Client: The target is an IrrE N-terminal-like domain-containing protein from Oceanospirillaceae: MDFRYLTPGEKELARSVFFNEIDYSKIRIYNRKWQFFQPKDRAMAPNGNIYYPQGSNQYSSNFYNADIHKRATFIHELGHVWQHQNKINVKLRGTFERSYDYLPLSPDTNFNDLGIEQQAQMIRDYYYLMHGFRGDGWPDIEIYKLVIPFIK

The starting minibinder has 94 residues: NIFRYLKRRLQRIQEIMKRKILAIIKKYYSQNGDDDDDDDDDDDDDDLINLPGAPPELRRRLRAKLKAYILVQVLIDKLQELIDDEDDDDDDDQ

A model of the two together, with the target as the first chain:
């Protein structure tokens, strides 16, 4: 049951969002379920590592070369890696914090008051905005930079 | 080592919980007769837990069991941290 580390391109992709806030050398990517209940096409990052079930439509052997949506989903999971490396118990909080919707987003939004999926989704959407994609109700990218604590 | 003992017991309990969860899922699908359905090609191939069309009581029961399973995993992981903090030199204990 093998894993892989991040490719150099994947580290560069992640650094554009997380800078040095993640120890990238510790991240393992598994091509298997974390637990038996993980849906095939849903990635999970419960413990600082990322799990893609075999045959997952979200998986890439090198996300640097993947389409924007796979890259954005990868950034979402790295949000959970960041949470884990910052001593948040992602598996415990994920049991109770299931909302993804962080909108409306304003300069007054307190990032630390958001649930773990709301945080990861906001980080994912910031990545979309960096690359010219915009969803309904998303404010200007400058609001994301203000609220997400590690964006410079 | 007491932490290793407790961890092993929780793992055994968790395996029982897994088997009960899988038995519920298997019973549901066997009773609902799943013919060769050609519209199961999306992300639901391995999503056995959602039980589409199941009564709300069954779905709530299953989700409660999954939450308990995850909470046991949190306890197991905490015990592993305590074991690691005690300088886990297994060569001396074998």
């Amino acid at each position: 049951m093998d894993f892989r580390y991040l490719t150099p391109g994947e580290k560069e992709l992640a650094r554009s969002v997380f800078f040095n806030e993640i120890d990238y050398s510790k991240i393992r990517i598994y091509n298997r379920k974390w637990q038996f209940f993980q849906p095939k096409d849903r990635a999970m990052a419960p413990n600082g590592n990322i799990y893609y079930p075999q045959g997952s439509n979200q998986y890439s052997s090198n996300f640097y070369n993947a389409d924007i949506h796979k890259r954005a989903t990868f950034i979402h999971e790295l949000g959970h890696v960041w949470q884990h490396q910052n001593k948040i118990n992602v598996k415990l909080r994920g049991t109770f914090e299931r909302s993804y919707d962080y909108l409306p987003l304003s300069p007054d939004t307190n990032f630390n008051d958001l649930g773990i999926e709301q945080q990861a989704q906001m980080i994912r959407d910031y990545y979309y905005l960096m690359h010219g994609f915009r969803g309904d109700g998303w404010p200007d990218i400058e609001i994301y930079k203000l609220v997400i604590p590690f964006i410079k | 080592n007491i932490f290793r003992y407790l961890k092993r017991r929780l793992q055994r309990i968790q395996e029982i919980m897994k088997r009960k969860i899988l038995a519920i899922i298997k019973k549901y699908y066997s009773q609902n007769g799943d013919d060769d359905d050609d519209d199961d090609d999306d992300d639901d191939d391995d999503d056995l837990i959602n039980l589409p069309g199941a009564p709300p009581e069954l779905r709530r029961r299953l989700r409660a069991k999954l939450k308990a399973y995850i909470l046991v995993q949190v306890l197991i992981d905490k015990l592993q941290e305590l074991i690691d903090d005690e300088d886990d030199d297994d060569d001396d204990d074998q």

Where do they meet?

Consultant: Every structure and binding outcome here is computed, not measured. Binder helix 1 rests against F36 in a target loop, and helix 2 reaches its neighbour F37. Helix 3 spans target Q35 to F37, plus K91 and L92 on a target helix.

Client: Take K to P at position 18 and D to K at position 46. K18 contacts target F36, while D46, in helix 2, grazes target P39 and K40. Is the target held more firmly?

Consultant: No, less firmly in the prediction, so the start remains the working design. P18 still meets F36 and binder I49 gains P39, but K46 has no lasting contact. Proline may disturb helix 1.

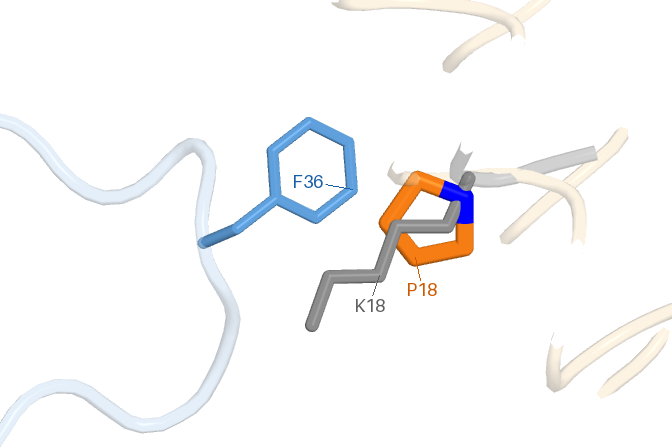
K to P at position 18 beside target F36, with the old side chain gray, the new orange and the target blue. Dashes in these pictures mark polar contacts in a single prediction; the text counts only contacts that most of the models share.

Client: Consider K to I at position 18, beside target F36, with R to N at position 63, in helix 3 near the like-charged target R98. Which binds more strongly, variant or working design?

Consultant: The working design, by a wide predicted margin, so it stays. The variant cannot be placed reliably on the target, leaving no contacts to explain why.

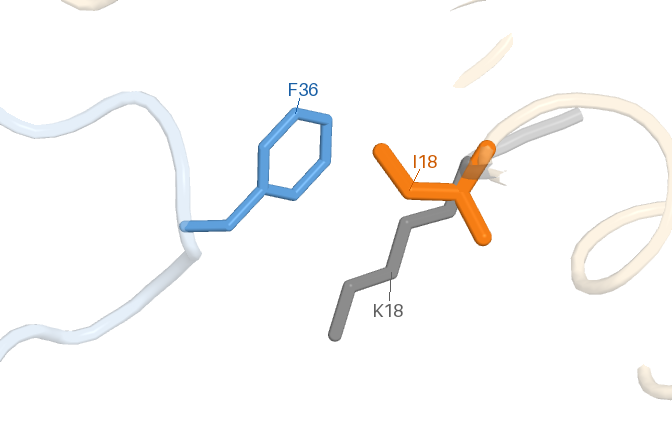
K to I at position 18 near target F36, with the variant overlaid on the earlier pose.

Client: Would D to V at position 45, D to L at position 46 and D to E at position 77 hurt? D45 and D46 skim target K40, D46 also P39, and D77 in helix 3 forms a salt bridge with target K91.

Consultant: No, they are predicted to help, and this becomes the working design. The pose shifts: V45 and L46 meet target F37 as binder I49 leaves it, and L46 also covers P39. E77 keeps the bridge and adds hydrogen bonds to target W34 and N47. Nonpolar cover for F37 and glutamate's longer reach may both contribute.

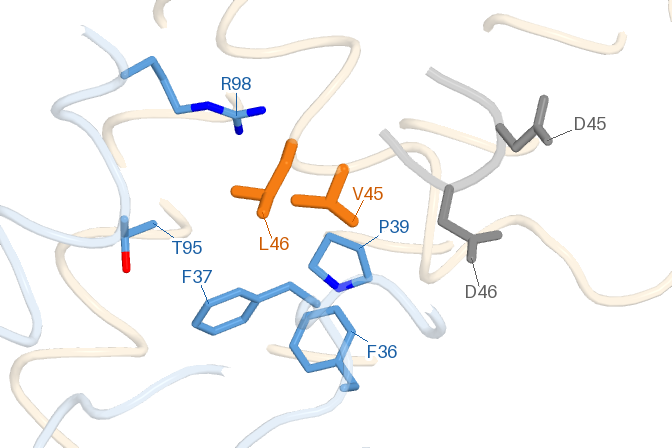
D to L at position 46 and D to V at position 45 near target F36, F37, P39, T95 and R98, with the old binder overlaid on the new pose.

Client: Assume I to L at position 21 and L to F at position 66. I21 touches target F36, and L66, in helix 3, touches target F37, T95 and F96. Is binding predicted to drop?

Consultant: Yes, so neither is kept. L21 loses F36 and F66 loses F96, while binder I49 and I70 also shed contacts. Shape seems to matter even among nonpolar residues.

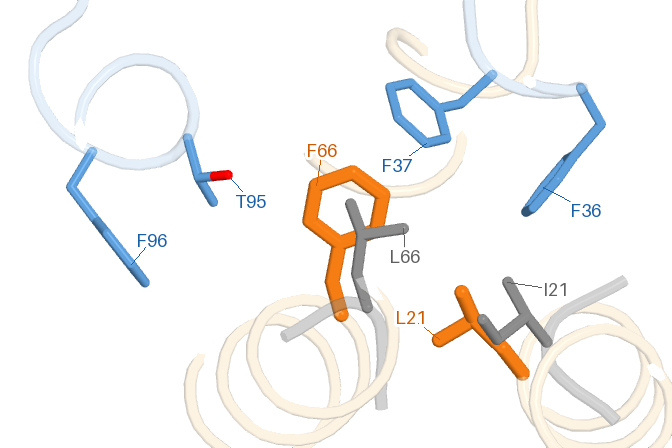
L to F at position 66 and I to L at position 21, with target F36, F37, T95 and F96.

Client: Do D to Y at position 42 and Q to T at position 73 tighten the hold? D42 lies against target F36. Q73 touches target W34 and hydrogen-bonds to Q35.

Consultant: No, the modelled hold is about as firm, and both are left out. Y42 only brushes F36. T73 keeps both neighbours but loses the hydrogen bond, perhaps offset by a new one from binder Q14 to target Q35.

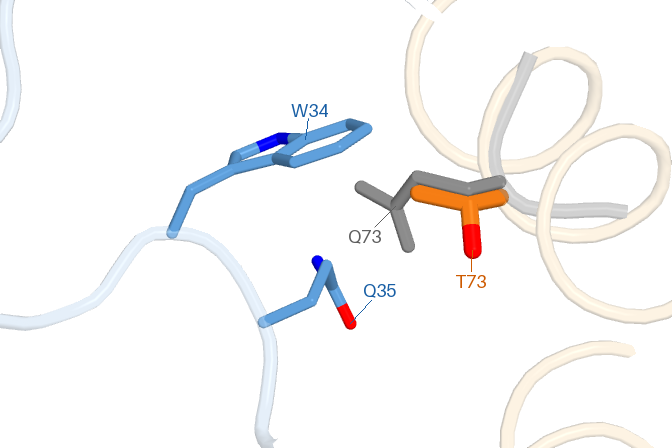
Q to T at position 73, with target W34 and Q35.

Client: How do D to K at position 47 and N to F at position 50, both in helix 2, compare with the working design? D47 has no stable contact, and N50 leans on target R98.

Consultant: The variant is predicted to bind more strongly, and both changes carry forward. F50 contacts target F96 as well as R98, while K47 stays unengaged. An aromatic ring plausibly suits those neighbours, though the charge reversal could also contribute.

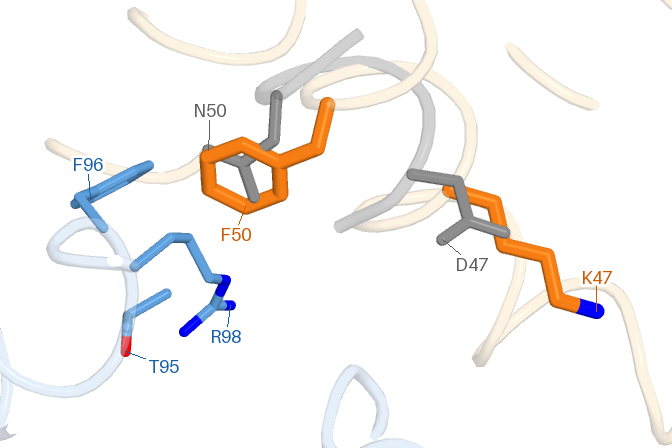
N to F at position 50 and D to K at position 47, with target T95, F96 and R98.

Client: Are F to E at position 50 and Q to N at position 73 likely to hurt? F50 meets target F96 and R98, and Q73 meets target W34 and Q35.

Consultant: Yes, predicted binding weakens, so both are dropped. E50 forms salt bridges with target R42 and R98 but loses F96. The shorter N73 hardly reaches the target. The bridges apparently cannot repay the combined losses.

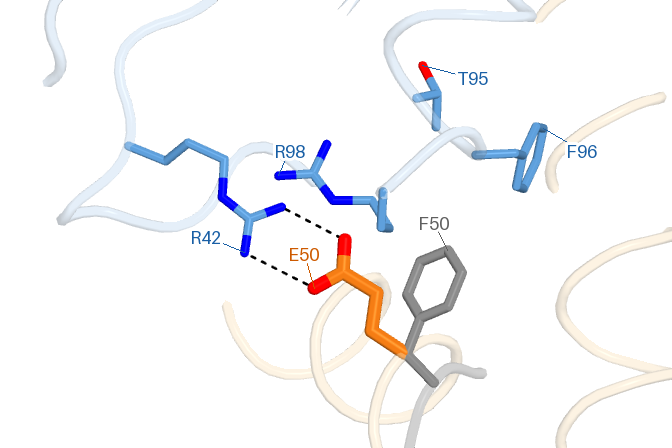
F to E at position 50, with target R42, T95, F96 and R98.

Client: Suppose L to F at position 66 comes with V to D at position 74. L66 now touches target F37 and F96, and V74 touches target K91. Does binding fall?

Consultant: No, it is predicted to stay about level, and the working design stands. D74 forms a salt bridge with K91 and a hydrogen bond to target N89. F66 trades F96 for T95, and binder I21 and D42 lose target F36. Gains and losses may cancel.

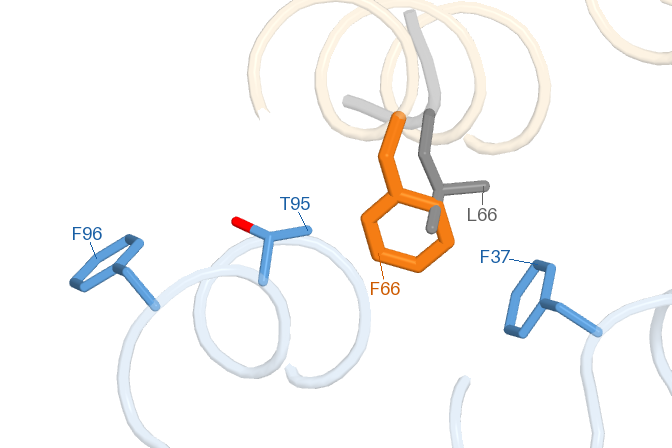
L to F at position 66, with target F37, T95 and F96.

Client: Is binding firmer with D to G at position 43, K to P at position 67 and Y to L at position 69? D43 pairs with target K33 and hydrogen-bonds to the K40 backbone. K67 touches target L92 and F96. Y69 hydrogen-bonds to target Q35 and rests on F36 and F37.

Consultant: No, it is predicted to be far weaker, and none is kept. No dependable bound arrangement emerges. Glycine and proline may destabilize their helices, and leucine lacks tyrosine's ring and hydroxyl, but these effects cannot be separated.

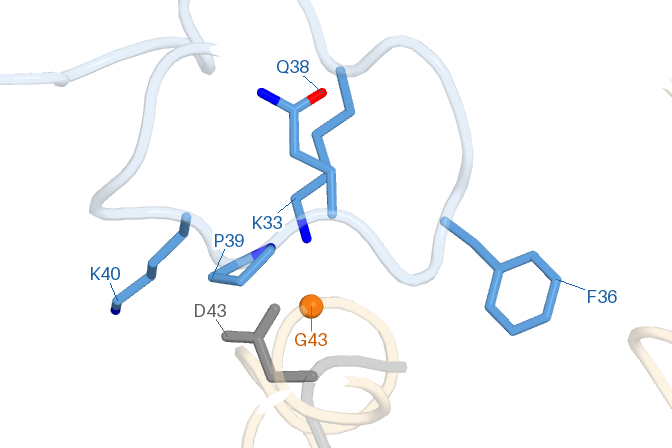
D to G at position 43, with target K33, F36, Q38, P39 and K40.

Client: Weigh L to D at position 46, F to N at position 50 and E to D at position 77 against the working design. On the target, L46 covers F37 and P39, F50 meets F96 and R98, and E77 engages W34, N47 and K91.

Consultant: The working design is predicted to bind far more strongly, and stays. D46 pairs with R98 instead, N50 disengages, and D77 keeps only the K91 bridge. Charge pairing seems a poor substitute for the lost packing and hydrogen bonds.

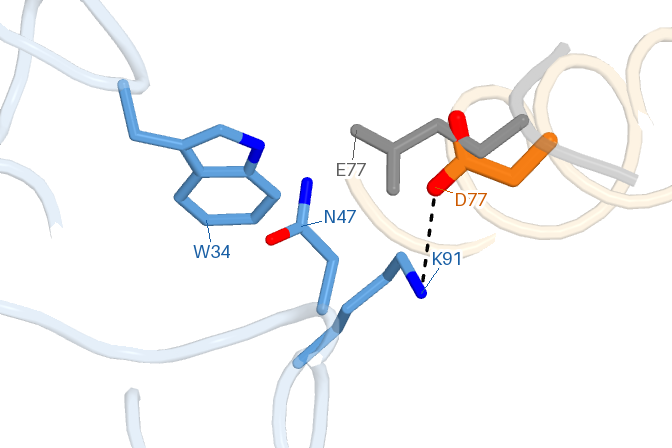
E to D at position 77, with target W34, N47 and K91.

Client: Would R to K at position 63 with V to D at position 74 harm the interaction? R63 now touches target F96, and V74 touches target K91.

Consultant: No, they are expected to help, and both join the working design. K63 keeps F96, D74 adds a salt bridge to K91, and binder L71 reaches target L92. Another acid beside K91 plausibly helps, but D74 brings no net gain alongside F66, so its partner change seems to matter.

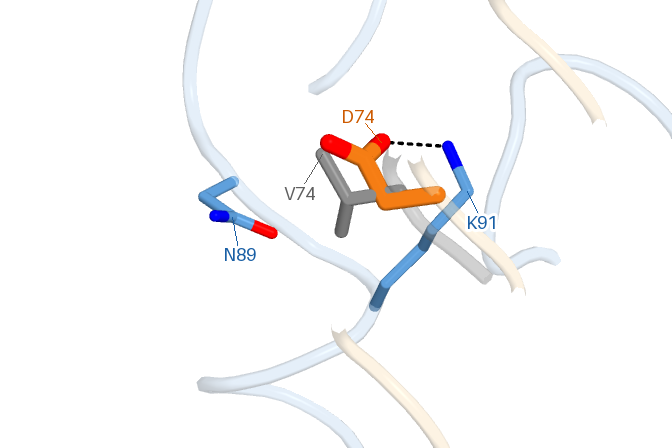
V to D at position 74, with target N89 and K91.

Client: Assume L to R at position 6, in helix 1, and D to E at position 84, in helix 3. Neither old residue consistently touches the target. Does binding drop?

Consultant: No, it is predicted to stay roughly level, so neither is adopted. R6 stays unengaged. E84 forms a salt bridge with target R28, perhaps too peripheral to matter.

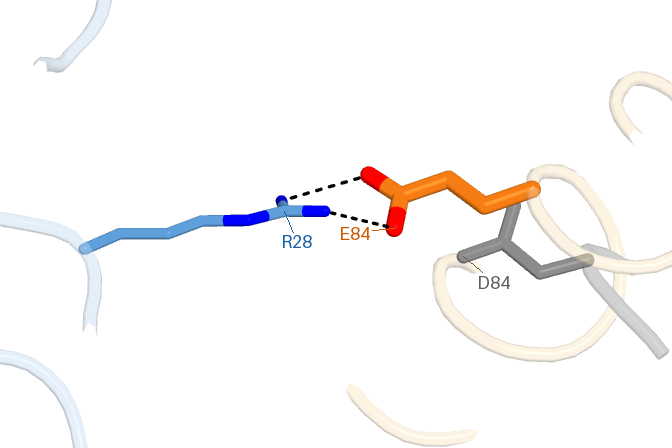
D to E at position 84, with target R28.

Client: What about K to V at position 7, P to E at position 56 and D to E at position 84? All three currently lack stable target contacts. Is the hold firmer?

Consultant: No, the computed hold is much the same, and the working design stands. V7 and E56 remain unengaged and E84 merely grazes target R28, suggesting that bridge is unreliable.

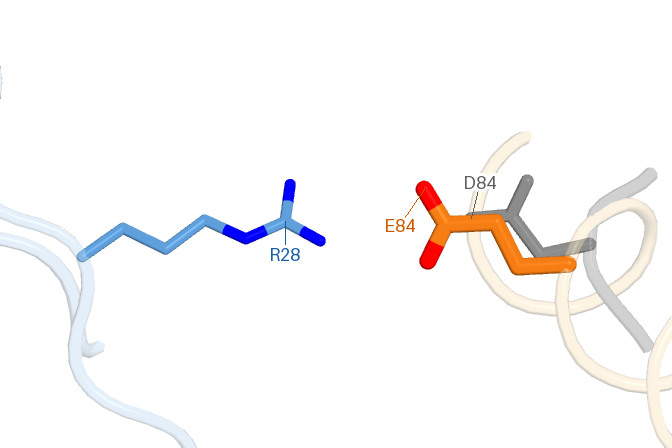
D to E at position 84, beside target R28.

Client: Compare R to A at position 8, R to E at position 60 and K to I at position 67 with the working design. Only K67 has a regular contact, target F96. Which is stronger?

Consultant: Neither; predicted binding looks equivalent, so nothing carries forward. A8 and E60 stay off the interface. I67 adds target L92, a contact that apparently offers little.

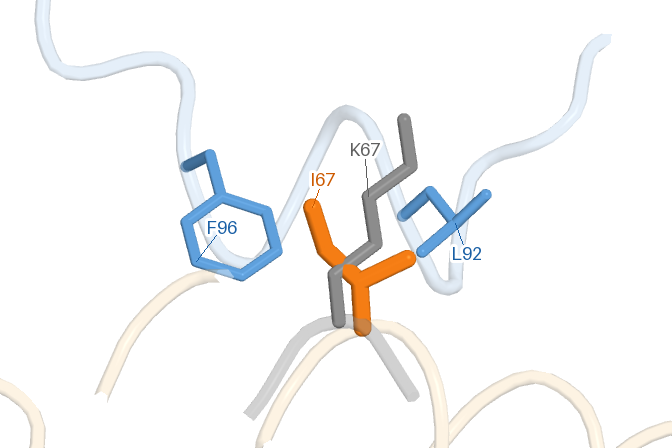
K to I at position 67, with target L92 and F96.

Client: Would D to N at position 42 and K to R at position 67 hurt? They sit against target F36 and F96, respectively.

Consultant: No, predicted binding is about the same, and neither is retained. N42 keeps F36, while R67 keeps F96 and adds target L92. Position 42 seems not to need its charge.

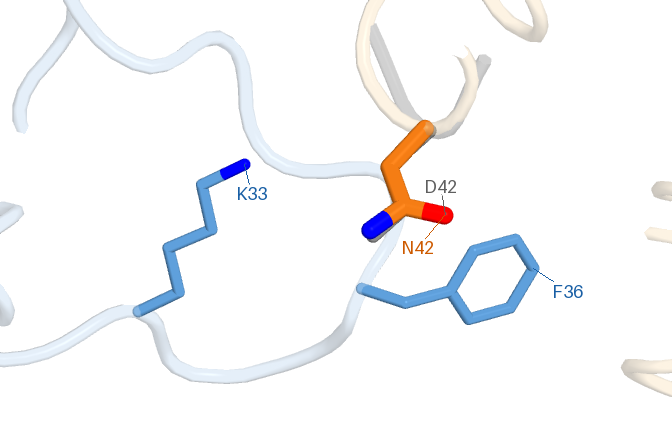
D to N at position 42, with target K33 and F36.

Client: Which design is best overall?

Consultant: The one carrying V45, L46, K47, F50, K63, D74 and E77. It is predicted to bind far better than the start, with a confidently modelled interface: NIFRYLKRRLQRIQEIMKRKILAIIKKYYSQNGDDDDDDDDDDDVLKLIFLPGAPPELRRRLKAKLKAYILVQDLIEKLQELIDDEDDDDDDDQ

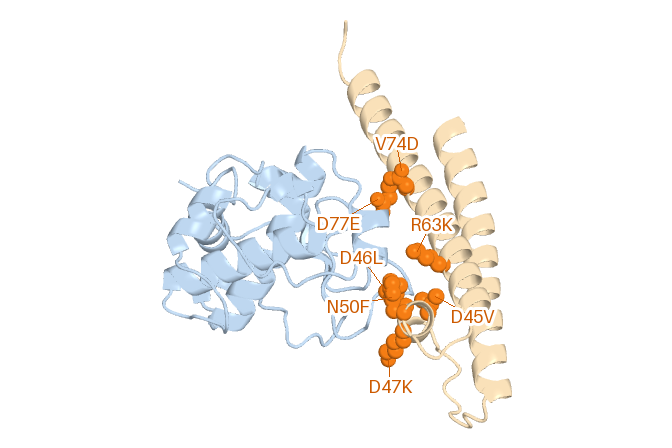
The final complex, with the target pale blue, the binder pale orange and side chains that differ from the start as orange spheres.

Client: What does this target want from a binder?

Consultant: The predictions favor nonpolar cover for its phenylalanines: binder I21 and L22 on target F36, binder V45, L46 and L66 on target F37, and an aromatic residue at position 50 on target F96. Binder I70 spans F37 and F96. They also favor hydrogen bonds from binder Y69 and Q73 to target Q35, and acids at positions 74 and 77 around target K91, with glutamate at 77 long enough to reach target W34 and N47.

They argue against proline within the contacting helices, extra bulk at position 66, and trading nonpolar packing for salt bridges to target R98. Since every variant combines changes, each single-position preference remains an inference.